Designing an antibody against ID483 from Bradyrhizobium japonicum

This site poses a problem of mixed chemistry. Hydrophobic side chains on its helices lie beside charged groups and loops with exposed backbone, so a binder must cover the greasy patches without burying polar atoms that have no partner. The target is the putative protein ID483 (AF322013) of Bradyrhizobium japonicum, or possibly one domain of it, and the binder is an antibody Fv. All structures and binding outcomes here are computed, and none comes from a measurement.

Target sequence: MPKKAVKLPNGAVWASQKDAEAHFREIRDKFPPRNKIGPGPEFEDLLALLTLYDINWPAEESKIGSGVSYFETRINRTNGGRTIGFWVVRSDGTSLDFSFIKAIAWASRQS

Starting design: VH: EVQLVQSGAEVKKPGASVKVSCKASGFSFLWQLNHWVRQRPGQGLEWIGWINPGLRSTMFDPKFQGKARITVDASISTAYLELSRLRSDDTAVYYCSRNNLEYWGQGTLVTVSS VL: AVVMTQTPLSLPVTLGQPASISCKSSQSLLDNDGMHNLNWFQQRPGQSPKRLIYLVSNRLSGVPDRFSGSGSGTDFTLKISRVEAEDLGVYYCWQFLGLQITFGQGTKLEIK

Here is the predicted structure of the unmutated complex.
């Protein structure tokens, strides 16, 4: 099957899901746990991705919620394993994780 | 609590332009798409387009491309819809909406008649 | 663009009886993540639209359980198990694929 491009509302474009995944993995690796992802190009890309992914939910289920303060990475402990994932820290101090893999899959459908 | 308050009704002649405003209350202005939707008398909903206020990017339904313009003034949390070259079949109620069409303004009636 | 087609466009009902509204899309709404961004509005006379259902089958908070959504791919259904007077109005399906929204034509639910 032909690969689908991934395009985000900020104008970022990748030729495939794999290319977009590689980009966000590089961001994840650049900002290990305890390092905030504040204003800058990585923040802009994460915000654009999350904004697009958030169209799937009504306001009460929004991952953006009250607004974005910053992003960060955290260690997620699951059944027998450990992963590093992105978290959004909202303006009201609450936080949630989100899957950049799922968000990119959704974004590829929007392209 | 999100509230959307739109500017008042407009009466225009064919060929004119109109600019409708939508003031949002709340801290989330930059983080949510601002949509514009119209409803012509006795007809269904038509999506016009959205703007992402934080990124200032827009998207339009093809039939409104070049006819509609969507802008924002973030300093007063306000989005605008501008329609040009009005025709009588542009007579409609124009709504702004946010948070994936969950919050709606009260609507602005634009009447285009000679 | 994705075309959304509703049937019927007018649905006369008797209060207390079930109602069923069909929505078909011109292309599959299934994304690579297994979700369908297919939504339903209710618009009561003189009011702005109100969200009822998101992601095919999830009711928004405050929506009575007599409303249910189902479907996949290109075929979707909104059901009202027992119509009440407050349910009268127009129902729209809509989707948000390709960063563009399209609405069905609407189905007017009205008394027989």

The prefixes H: and L: mark the antibody's heavy and light chains, and residues without a prefix belong to the target. Numbering runs sequentially along each chain. Each trial is made on, and compared with, the reference: the best design so far, initially the starting one.

1. What does L:N37T do in CDR-L1? The asparagine hydrogen-bonds to Asn56 and the backbone of Ile55, and lies against Trp106. Predicted affinity is far lower. The variant has no reliable pose, but threonine probably lacks the reach to replace the amide's two bonds.

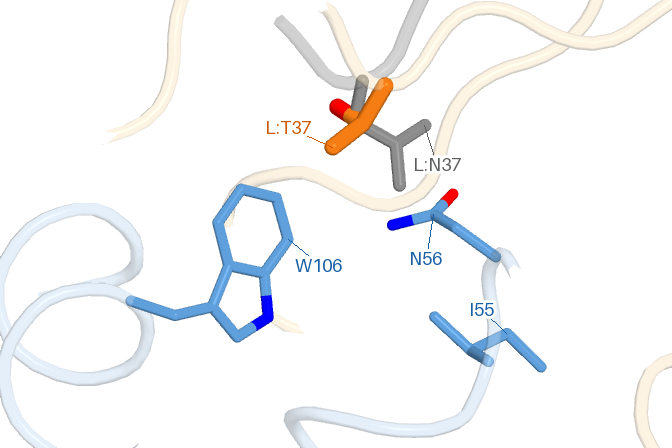
L:N37T with Ile55, Asn56 and Trp106, showing the old side chain in gray, the new one in orange and target residues in blue. In every panel, a dashed line is a polar contact in that particular model; a bond that most other predictions lack is treated as absent in the text.

2. How does L:L60Y fare in CDR-L2, where the leucine rests on Pro58? It gives much lower predicted affinity, and its placement is uncertain. Tyrosine adds both a ring and a hydroxyl at a nonpolar contact, and this trial cannot separate their effects.

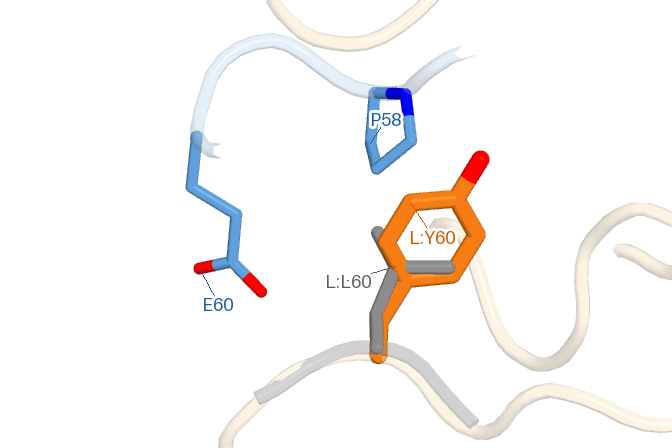
L:L60Y, laid onto the earlier design's pose, with Pro58 and Glu60.

3. What follows from H:Q32R in CDR-H1? The glutamine only grazes Asp54, Ser62 and Ile64. Predicted affinity is far lower, with no dependable model of the complex. Although Asp54 offers an opposite charge, arginine may be too long for this space.

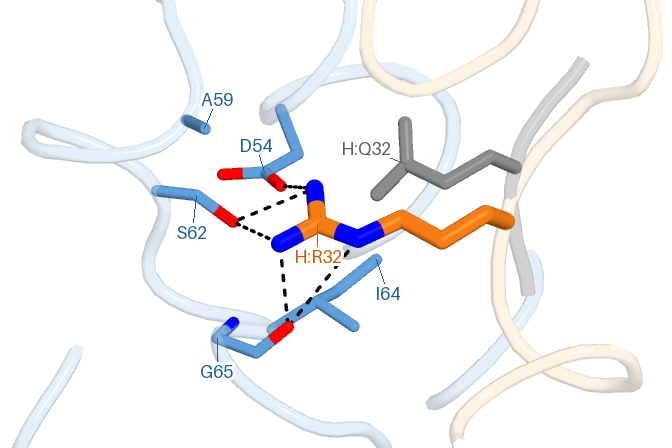
H:Q32R with Asp54, Ala59, Ser62, Ile64 and Gly65.

4. What happens with the framework replacement L:Y54N? The tyrosine lies against Pro58. The result is much lower predicted affinity and no convincing binding mode. Aromatic rings stack well on proline, and a small amide probably cannot supply that surface.

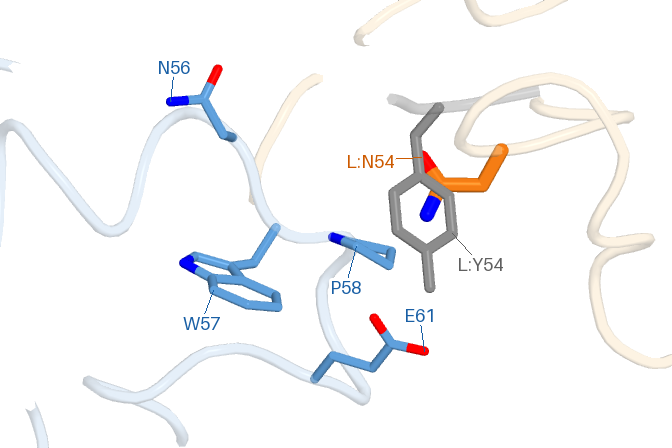
L:Y54N with Asn56, Trp57, Pro58 and Glu61.

5. How does H:Q32L compare with the glutamine that skims Asp54, Ser62 and Ile64? Predicted affinity is again far lower, and the pose is unresolved. Leucine cannot hydrogen-bond through its side chain, so together with arginine it suggests that this position needs polarity as well as modest size.

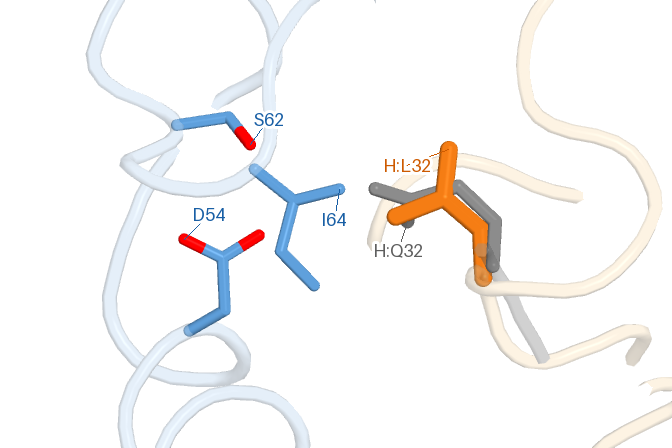
H:Q32L with Asp54, Ser62 and Ile64.

6. What is the effect of L:F96L in CDR-L3, where the ring sits against Ile55? The variant has lower predicted affinity. No trustworthy pose emerges, though the smaller leucine plausibly covers Ile55 less well. The starting design remains the reference.

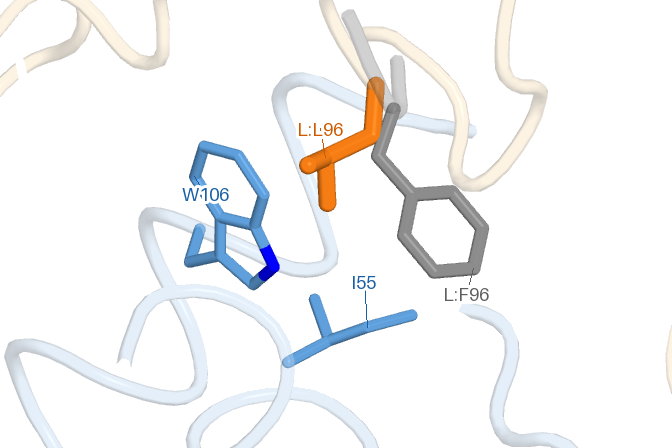
L:F96L with Ile55 and Trp106.

7. What does L:L30A change in CDR-L1? The leucine binds Arg109 through its backbone alone. Predicted affinity is higher, and this becomes the reference. Alanine keeps the bond and H:Glu102 gains packing on Ala59, while L:Asn32 loses its packing on Ala105 and L:Asp33 on Lys102. These contacts do not clearly explain the gain; a smaller side chain may let the loop settle differently.

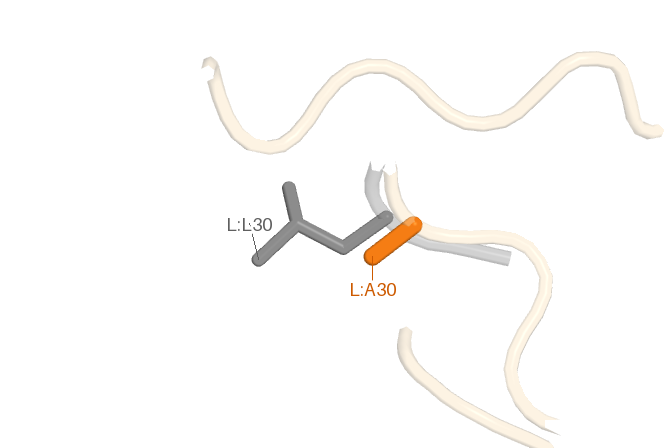
L:L30A, with no target residue close enough to be drawn.

8. What comes of L:Y54R, at the tyrosine that covers Pro58? Predicted affinity is far lower, and the antibody cannot be placed with confidence. Like asparagine, arginine lacks an aromatic ring, which strengthens the inference that the ring matters more than any attraction to nearby Glu61.

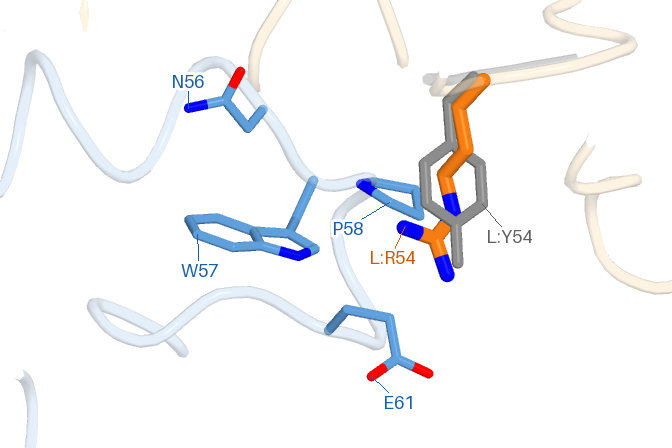
L:Y54R, laid onto the earlier design's pose, with Asn56, Trp57, Pro58 and Glu61.

9. How does L:A30I perform, at the alanine whose backbone binds Arg109? It yields much lower predicted affinity and no settled pose. Leucine is tolerated here, so size alone is an unlikely cause. Isoleucine branches right next to the backbone and may distort the loop that presents this bond.

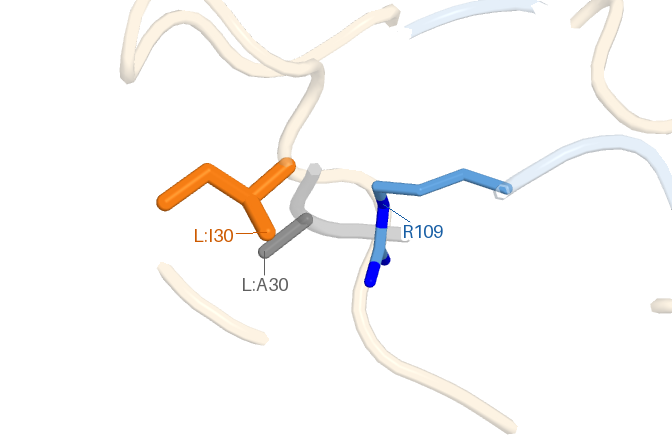
L:A30I with Arg109.

10. What does L:D31L do in CDR-L1, where the aspartate presses against Trp106 and Arg109? Predicted affinity is higher, and the replacement is carried forward. Leucine touches the same pair, and probably suits the indole and the arginine's aliphatic stem better than a carboxylate does. L:Asn32 regains Ala105, adding a bond to its backbone, and L:Asp33 hydrogen-bonds to Trp106. Meanwhile L:Asn37 loses Ile55 and Trp106, and L:Leu55 loses Asn56.

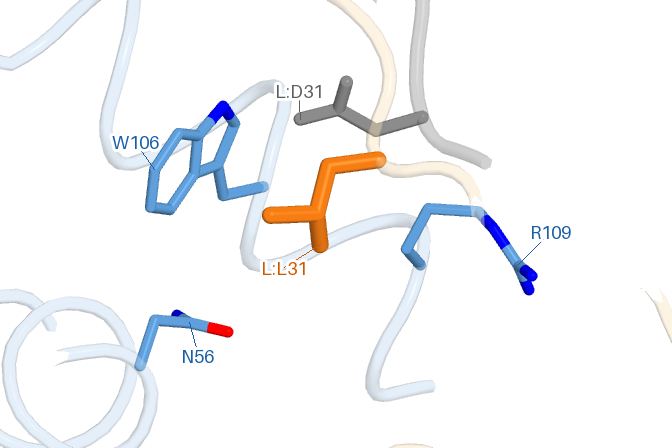
L:D31L with Asn56, Trp106 and Arg109.

11. What is the result of H:N99Q in CDR-H3? The asparagine makes only faint contact with Ala59. With higher predicted affinity, this variant becomes the reference. Glutamine hydrogen-bonds to Asp54, probably because its extra methylene brings the amide within reach. H:Gln32 now engages Ile64 and the Gly65 backbone, and L:Arg51 bonds to the Trp57 backbone, while heavy-chain packing on Gly67, Ile55 and Ala59 is reduced.

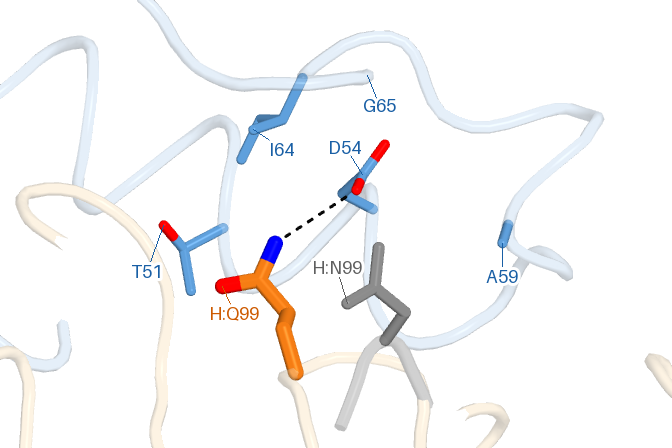
H:N99Q with Thr51, Asp54, Ala59, Ile64 and Gly65.

12. How does H:N52M fare in CDR-H2, where the asparagine just brushes Leu47? Predicted affinity is higher, so the methionine stays. It lies against Thr51, and its flexible nonpolar chain likely fits this helix face better than a short amide. Elsewhere, L:Asn32 gains a hydrogen bond to Lys4.

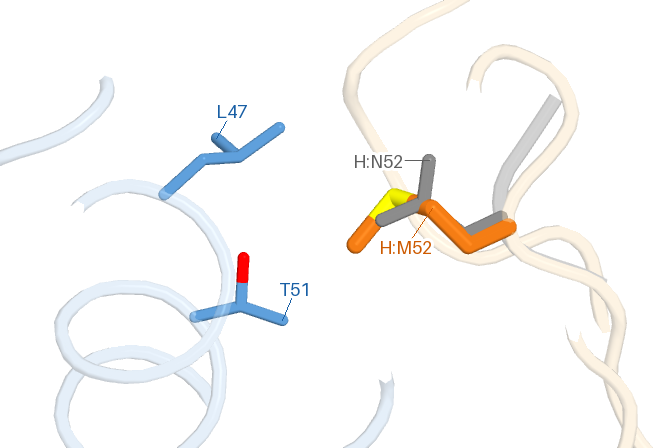
H:N52M with Leu47 and Thr51.

13. What do H:W31F, H:S57E, L:Y54V and L:L60P do together? In CDR-H1, H:Trp31 contacts Phe43 and Leu47, and in CDR-H2, H:Ser57 bonds to the Pro9 backbone. L:Tyr54 covers Trp57 and Pro58, and L:Leu60 also touches Pro58. The combination has far lower predicted affinity and no credible pose. Losing the tyrosine ring fits trials 4 and 8, but no single replacement can be blamed.

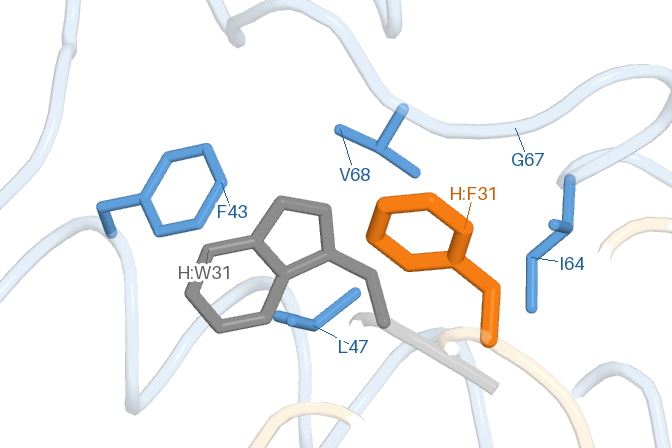
H:W31F with Phe43, Leu47, Ile64, Gly67 and Val68.

14. What do H:W31T, H:Q32H, L:N32D and L:L97S do together? H:Trp31 rests on Phe43 and Leu47, and H:Gln32 on Ile64. L:Asn32 bonds to Lys4, Ser108 and the backbone of Ala105, which it also lies against, while L:Leu97 in CDR-L3 touches Arg109. Predicted affinity is higher, and all four enter the reference. H:Thr31 contacts Leu47 and Val68 and bonds to the Val68 backbone; H:His32 keeps Ile64 and bonds to the Gly65 backbone. L:Asp32 retains only the packing on Ala105, and L:Ser97 meets Gln110. H:Met52 trades Thr51 for Asn10, Leu47 and Ala48, while H:Gln99 loses Ile55 and L:Asn37 loses Asn56. Pairing with the loop's exposed backbone may help, but the credit belongs to the set.

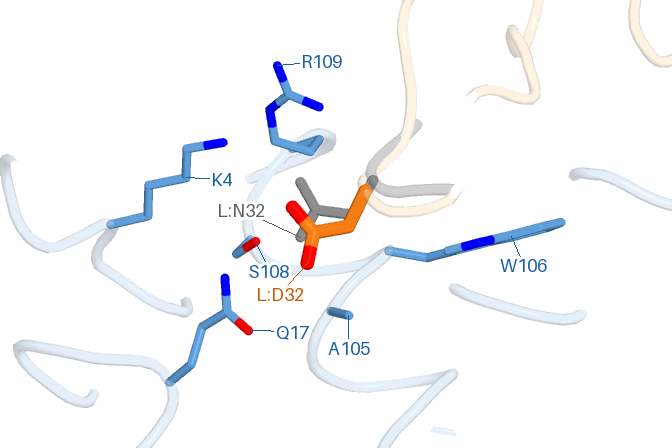
L:N32D with Lys4, Gln17, Ala105, Trp106, Ser108 and Arg109.

15. What does H:M52I change? The methionine spans Pro9, Asn10, Leu47 and Ala48. Predicted affinity is about the same, and the reference stands. Isoleucine keeps only Pro9, and the H:Ser57 bond to Pro9 and the L:Leu99 contact with Leu8 disappear. H:Leu55 picks up Leu47, and H:Gln99 switches from Asp54 to Thr51, so the neighbours may compensate for the shorter side chain.

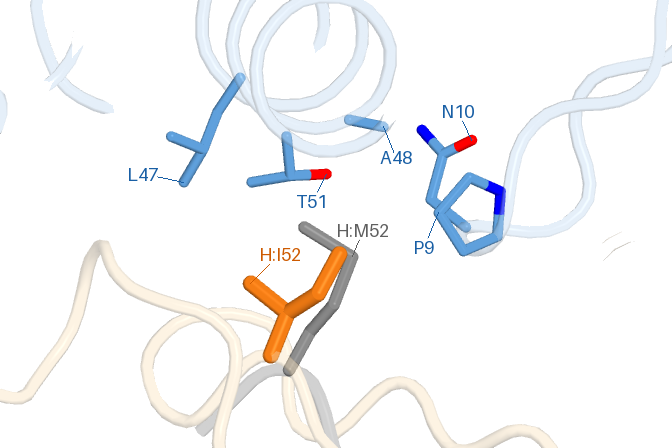
H:M52I with Pro9, Asn10, Leu47, Ala48 and Thr51.

16. How does L:L60F fare, at the leucine on Pro58? It leaves predicted affinity essentially unchanged and is not adopted. Phenylalanine keeps the contact. H:Asn100 gains Ile55 and L:Asp32 gains Gln17 and Arg109, while H:Gln99 and H:Asn100 lose their bonds to Asp54 and H:Glu102 loses Pro58. A ring evidently fits, so the tyrosine result in trial 2 may reflect its hydroxyl or the different surrounding sequence.

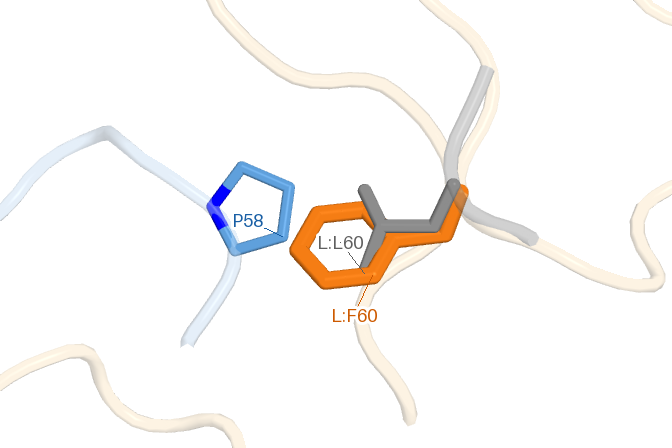
L:L60F with Pro58.

The best design overall comes from trial 14. It carries H:W31T, H:Q32H, H:N52M, H:N99Q, L:L30A, L:D31L, L:N32D and L:L97S. Its predicted affinity is far higher than that of the starting design, and its interface is modelled with confidence.

Final design: VH: EVQLVQSGAEVKKPGASVKVSCKASGFSFLTHLNHWVRQRPGQGLEWIGWIMPGLRSTMFDPKFQGKARITVDASISTAYLELSRLRSDDTAVYYCSRQNLEYWGQGTLVTVSS VL: AVVMTQTPLSLPVTLGQPASISCKSSQSLALDDGMHNLNWFQQRPGQSPKRLIYLVSNRLSGVPDRFSGSGSGTDFTLKISRVEAEDLGVYYCWQFSGLQITFGQGTKLEIK

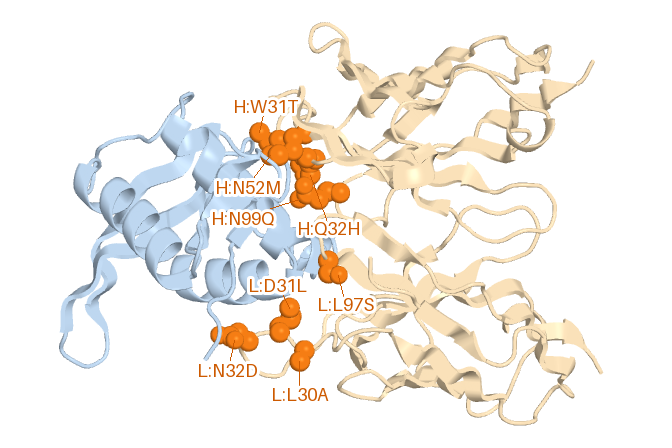
The whole final complex, with the target in pale blue, the binder in pale orange and the side chains that differ from the start as orange spheres.

What does this target want from a binder? The predictions favor nonpolar cover for its hydrophobic patches: an aromatic ring at L:54 over Trp57 and Pro58, leucine or phenylalanine at L:60 on Pro58, phenylalanine at L:96 on Leu52 and Ile55, and leucine at L:31 on Trp106. Methionine at H:52 spans Pro9, Leu47 and Ala48, and isoleucine does about as well with fewer contacts.

Around these patches, the predictions favor polar groups of the right reach, often paired with target backbone. Glutamine at H:99 meets Asp54, and H:Asn100 binds the backbone of Asp54 and Trp57. H:Thr31 and H:His32 bind the backbone of Val68 and Gly65, though they are supported only as part of a set. A small residue suits L:30, whose own backbone holds Arg109.

The predictions disfavor asparagine or arginine at L:54, arginine or leucine at H:32, isoleucine at L:30 and leucine at L:96. Tyrosine at L:60 and threonine at L:37 also warrant caution, although both are tested only in the starting design and L:Asn37 later loses its contacts.